Antibody substitutions against a RelE/ParE family toxin

The target was a bacterial type II toxin-antitoxin system toxin of the RelE/ParE family: MMFSLRLTEAAQSDIIEILVWSEAEFGERVRGLYEHLIATALRDIAAAPERPGSKSRPELGSDARSWHLRGSRDRARRSDGVVNRPRHFLIYKVADNRTIVITRILHDAMELRRHLPSSADHPFRDADH

The starting antibody Fv, numbered sequentially along each chain, was: VH: EVQLLESGGGLVQPGGSLRLSCAASGFDDDSYAMSWVRQAPGKGLEWVSAIRLLLGIGYYADSVKGRFTISRDNSKNTLYLQMNSLRAEDTAVYYCAKFTSKRSYWGQGTLVTVSS VL: DIQMTQSPSSLSASVGDRVTITCRASQSINNKLNWYQQKPGKAPKLLIYAYNKLASGVPSRFSGSGSGTDFTLTISSLQPEDFATYYCQQYNSAPPSTFGQGTKVEIK

Nothing was tested at the bench, so all structures and effects on binding are a model's predictions.

Round 1. VH S101K with VL S93R and A94Y ranked worse than the starting design, which remained the parent. In CDR-L3, Arg93 traded serine's hydrogen bonds to the target's Glu23 and Arg31 for contacts with Ser13, Ile16 and Glu17. VH Lys101 lost serine's hydrogen bond to target Glu28, and VL Tyr94 only grazed target Ile16, where alanine had lain against Ile16 and Leu19. Either loss may have contributed.

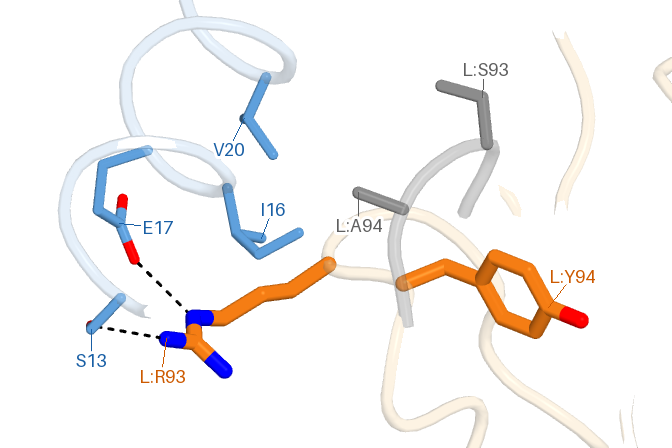
VL S93R and A94Y near target Ser13, Ile16, Glu17 and Val20, with old side chains gray (overlaid on the new pose), new ones orange and target residues blue. These views use one predicted model apiece and draw its polar contacts as dashes; the description keeps to bonds found in a majority of the models.

Round 2. VH L54T with VL N30L and A94S was predicted to impair binding severely. In CDR-H2, the shorter Thr54 kept target Glu35 but lost His36. VL Ser94 gave up alanine's hydrophobic contacts, VL Leu30 remained marginal, and the pose shifted. Both polar replacements plausibly weakened the packing.

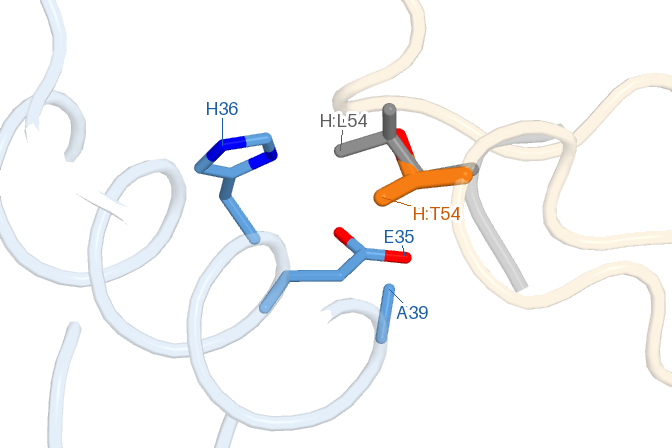
VH L54T beside target Glu35, His36 and Ala39.

Round 3. VL N30R and S93R ranked better and became the parent. In CDR-L1, Arg30 rested against target Ala24, which asparagine had hardly reached. VL Arg93 formed a salt bridge with target Glu17, hydrogen-bonded to Ser13 and lay across Ile16 and Val20. Arginine's long stem and charged tip seem suited to this partly hydrophobic, partly acidic surface, though neither substitution was tried alone.

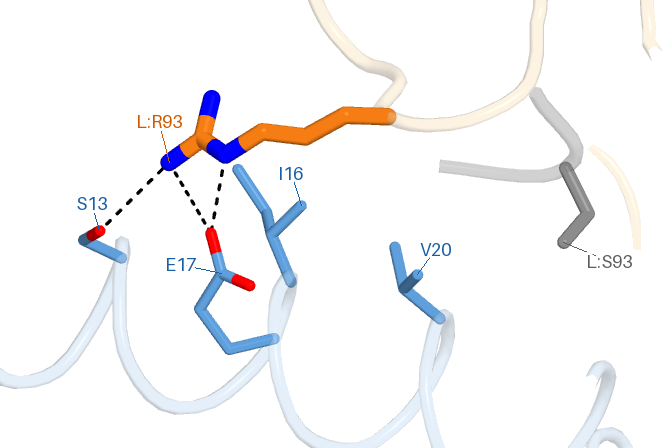
VL S93R, with the old binder overlaid on the new pose, near target Ser13, Ile16, Glu17 and Val20.

Round 4. VH I57V and G58T, in CDR-H2, were expected to hurt. Valine, one carbon shorter than isoleucine, retained target Gln12 but no longer reached Leu7. VH Thr58 added little, and VL Arg93 lost target Val20. Thinner packing or the loss of glycine's flexibility could explain the decline.

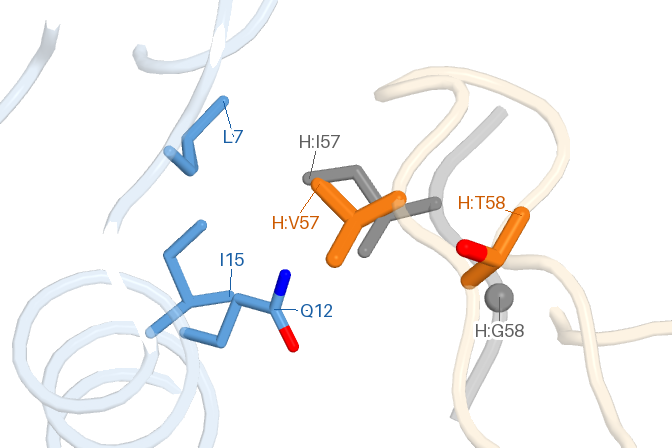
VH I57V and G58T near target Leu7, Gln12 and Ile15.

Round 5. VH L55I with VL A94Y was predicted to be harmless, but the parent stayed. VH Ile55 kept target Ile15 and Ala39 while losing Glu35 and Ile38, so this largely hydrophobic patch apparently tolerated different branching. VL Tyr94, like the parent's alanine, only brushed target Ile16.

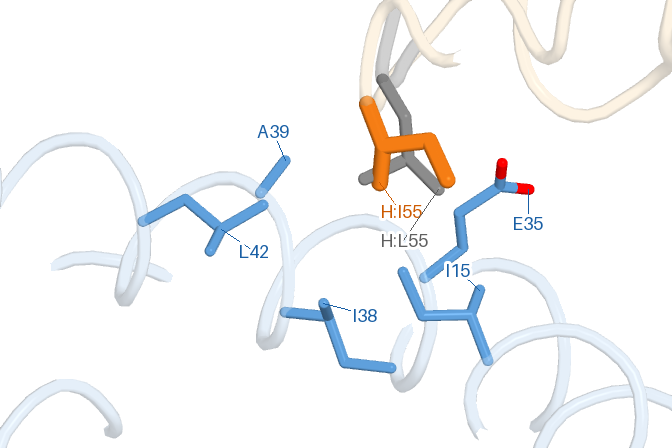
VH L55I among target Ile15, Glu35, Ile38, Ala39 and Leu42.

Round 6. VH R52L with VL P96I and S97Y was predicted to improve binding, and all three were carried forward. VH Arg52, in CDR-H2, had formed a salt bridge with target Glu35 but sat close to the like-charged Arg31. Leucine removed both interactions and made only light contacts, while neither new CDR-L3 residue touched the target steadily. Elsewhere, VL Arg30 gained a salt bridge to target Glu23, and VL Ala94 a backbone hydrogen bond to Arg31. Relieved repulsion and a reshaped loop are both possible explanations.

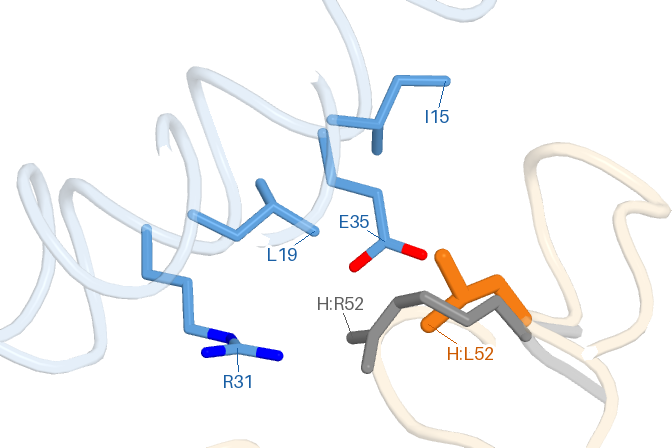
VH R52L near target Ile15, Leu19, Arg31 and Glu35.

Round 7. VH S31I, L55I and F99L left the ranking about level, and none was kept. VH Ile55 covered target Ile15, Glu35, Ile38 and Ala39, again standing in for leucine. The new residues at VH 31 and 99 made no lasting contact, and a salt bridge gained between VH Asp30 and target Arg78 brought no net benefit.

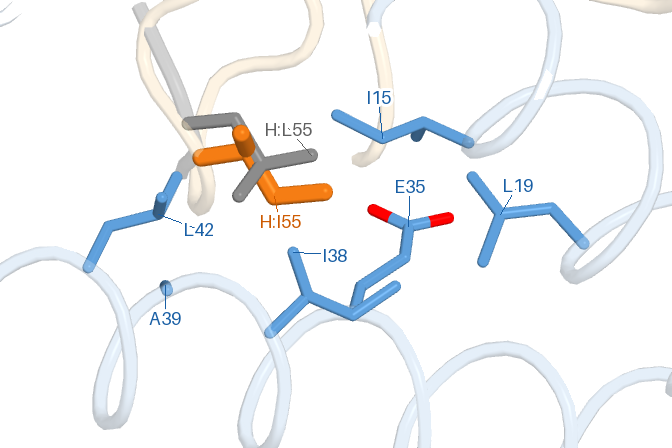
VH L55I with target Ile15, Leu19, Glu35, Ile38, Ala39 and Leu42.

Round 8. The CDR-H2 substitutions L53R, L54H and Y59L were far inferior by the score. VH Tyr59 had hydrogen-bonded to the backbone of target Gln12 and pressed against Gln12 and Ile16; leucine, lacking the ring and hydroxyl, scarcely reached them. VH His54 held target Glu35 but lost His36, and VH Arg53 only skimmed Glu35. The salt bridge from VL Arg30 also disappeared, so the damage probably had several sources.

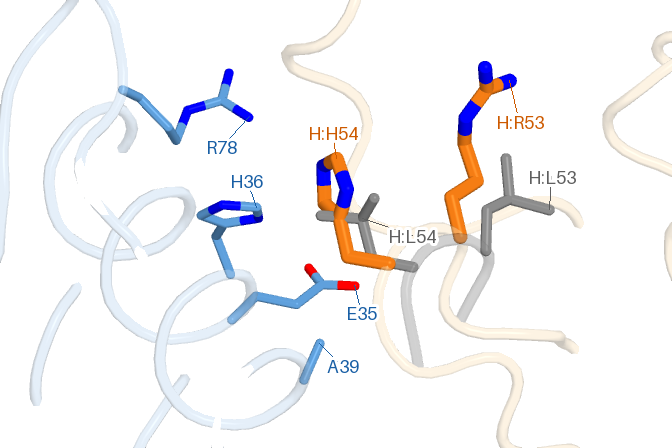
VH L54H and L53R near target Glu35, His36, Ala39 and Arg78.

Round 9. VL K32H and P95Y ranked far worse. Proline in CDR-L3 had nestled against target Ile16, whereas tyrosine made only glancing contacts with Leu7, Gln12 and Ile15. The pose moved, VL His32 ended up against target Ile16, and the salt bridges from VL 30 and 32 to Glu23 were lost. The rigid proline may have been holding its loop in place.

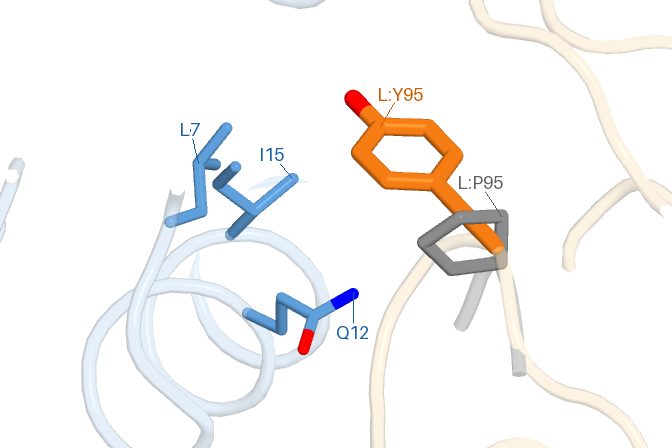
VL P95Y, with the old binder overlaid on the new pose, near target Leu7, Gln12 and Ile15.

Round 10. VH S31K and S101M made no appreciable difference to predicted binding, and the parent was retained. In CDR-H3, methionine lay along target Glu28, which serine had only grazed in this parent. VH Lys31 found no stable partner despite the nearby target Glu35.

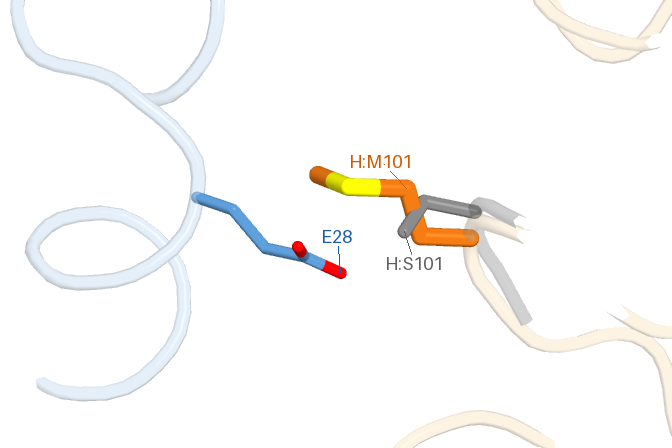
VH S101M beside target Glu28.

Round 11. VH I57L with VL P95K was predicted to be very harmful. VH Leu57 exchanged target Leu7 for Ile15, and VL Lys95 abandoned Ile16. Again the pose shifted and the salt bridges to target Glu23 broke. That echo of round 9 pointed toward the proline, although it was never replaced alone.

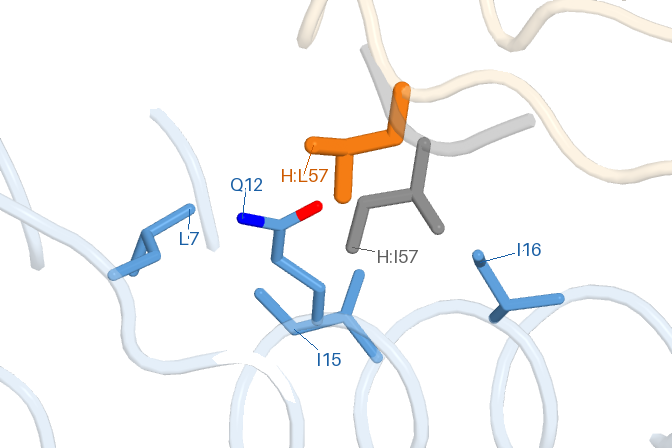
VH I57L, with the old binder overlaid on the new pose, near target Leu7, Gln12, Ile15 and Ile16.

Round 12. VH S31N with VL K32H and I96L ranked about even and was not adopted. VL His32 replaced lysine's salt bridge to target Glu23 with a hydrogen bond, VL Leu96 reached target Ile16, and VH Asn31 stayed peripheral. Histidine could thus be accommodated, casting further suspicion on P95Y in round 9.

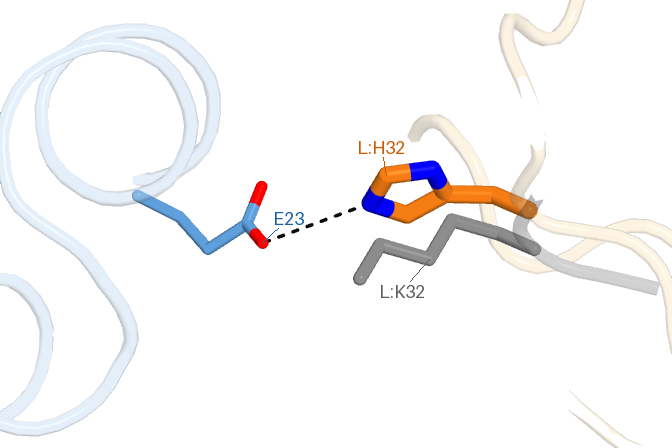
VL K32H beside target Glu23.

Round 13. VH T100Q with VL A94Y was superior by the score and became the parent. Where alanine had offered a backbone hydrogen bond to target Arg31, tyrosine laid its ring against Leu19 and Arg31. VH Gln100 made no steady contact, but VH Tyr32 and Leu52 settled against target Glu28 and Leu19, respectively. The gain came despite VH Ile57 losing target Leu7 and VL Arg30 losing its salt bridge. Tyr94 had found no such seat in rounds 1 and 5, so the intervening substitutions or Gln100 may have enabled it.

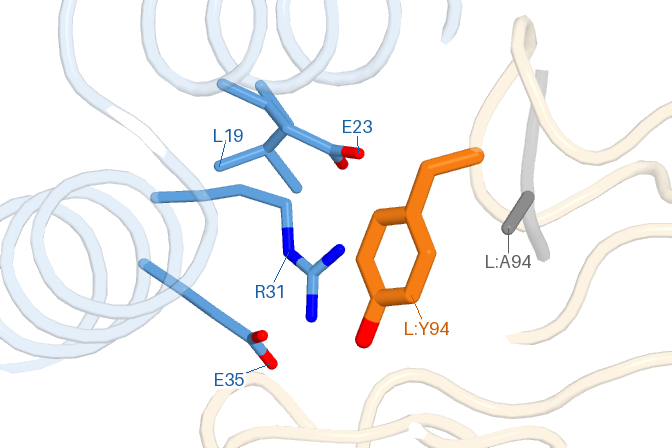
VL A94Y near target Leu19, Glu23, Arg31 and Glu35.

Round 14. VH L54K and G58R were predicted to impair binding. Lysine hydrogen-bonded to target His36 and touched Ala39, but surrendered leucine's packing and backbone hydrogen bond at Glu35. VH Arg58 found no partner, while VH Tyr32 lost target Glu28 and VH Leu52 left Leu19. The new contacts apparently did not make up for the old.

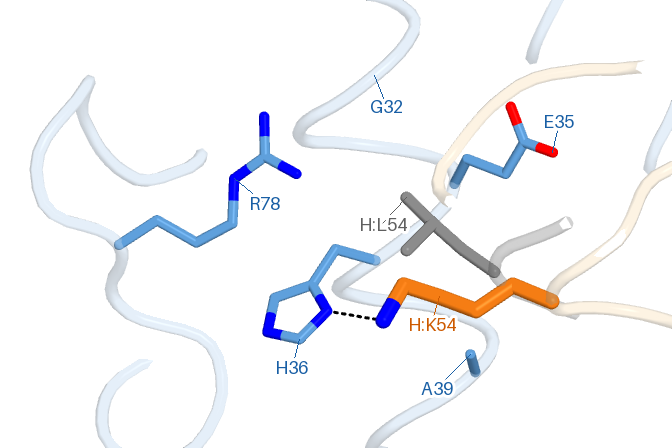
VH L54K near target Gly32, Glu35, His36, Ala39 and Arg78.

Round 15. VL R30I, K32Y and R93F ranked worse. The salt bridges from VL Lys32 to target Glu23 and from VL Arg93 to Glu17 vanished, and the aromatic replacements made only faint contacts. VL Ile30 lost target Ala24. This acidic stretch seemed to prefer long, basic side chains to hydrophobic bulk.

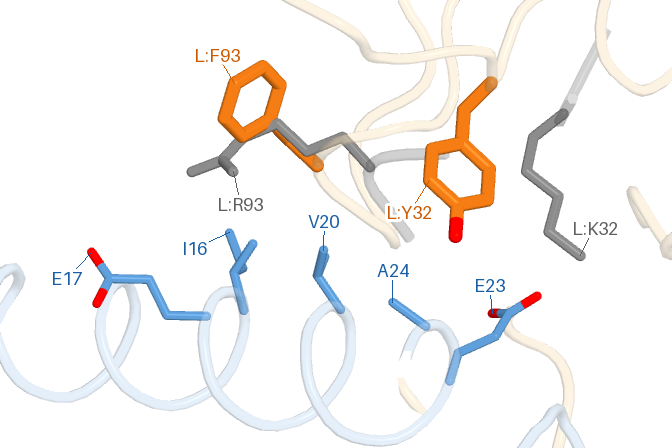
VL R93F and K32Y near target Ile16, Glu17, Val20, Glu23 and Ala24.

Round 16. VH S31T and L53W with VL I96K were expected to hurt, so the parent stood. In CDR-H1, Thr31 added contacts with target Gly32, Glu35, His36 and Arg78, while VH Trp53 remained marginal. However, VL Lys96 lost isoleucine's hydrophobic contact with target Ile16, VH Tyr32 left Glu28, and VH Leu52 left Leu19. Those losses may have outweighed the gains.

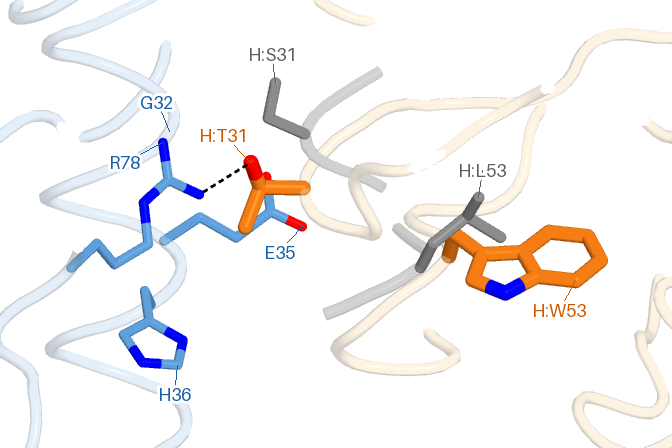
VH S31T and L53W near target Gly32, Glu35, His36 and Arg78.

The best design came from round 13 and ranked far better than the start, with a confidently predicted interface. It carried VH R52L and T100Q, and VL N30R, S93R, A94Y, P96I and S97Y: VH: EVQLLESGGGLVQPGGSLRLSCAASGFDDDSYAMSWVRQAPGKGLEWVSAILLLLGIGYYADSVKGRFTISRDNSKNTLYLQMNSLRAEDTAVYYCAKFQSKRSYWGQGTLVTVSS VL: DIQMTQSPSSLSASVGDRVTITCRASQSIRNKLNWYQQKPGKAPKLLIYAYNKLASGVPSRFSGSGSGTDFTLTISSLQPEDFATYYCQQYNRYPIYTFGQGTKVEIK

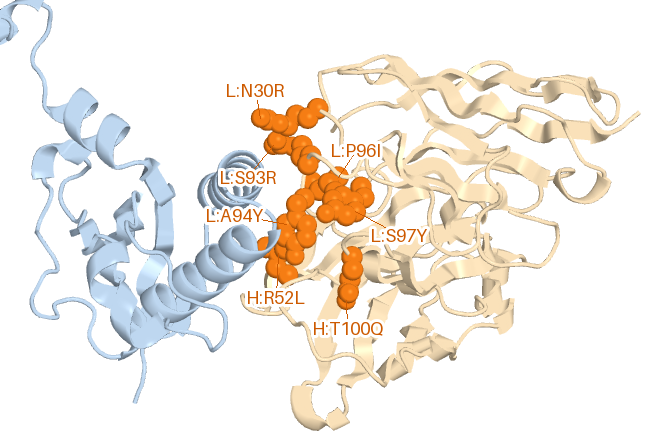
The final complex, with the target pale blue, the binder pale orange and side chains that differ from the start as orange spheres.

Overall, the predictions favored hydrophobic cover for the target's helical face, with basic residues at its acidic edge. In VH, that meant Leu52 at target Leu19, Leu54 at Glu35 and His36, leucine or isoleucine at position 55 over Ile15, Ile38 and Ala39, and Ile57 at Gln12. VH Tyr32 and Tyr59 supplied both packing and hydrogen bonds, at target Glu28 and Gln12 respectively. In VL, the favored residues were Arg30 at target Ala24, a hydrogen-bond donor such as Lys32 at Glu23, Arg93 at Glu17, a suitably seated Tyr94 at Leu19 and Arg31, and Pro95 with an aliphatic residue 96 at Ile16.

Because substitutions always came in groups, the cautions are inferences. The predictions argued against replacing VL Pro95 or VH Tyr59, putting polar residues at VH 54, altering VH 57 and 58, stripping the basic VL residues together, or placing a positive charge close to target Arg31.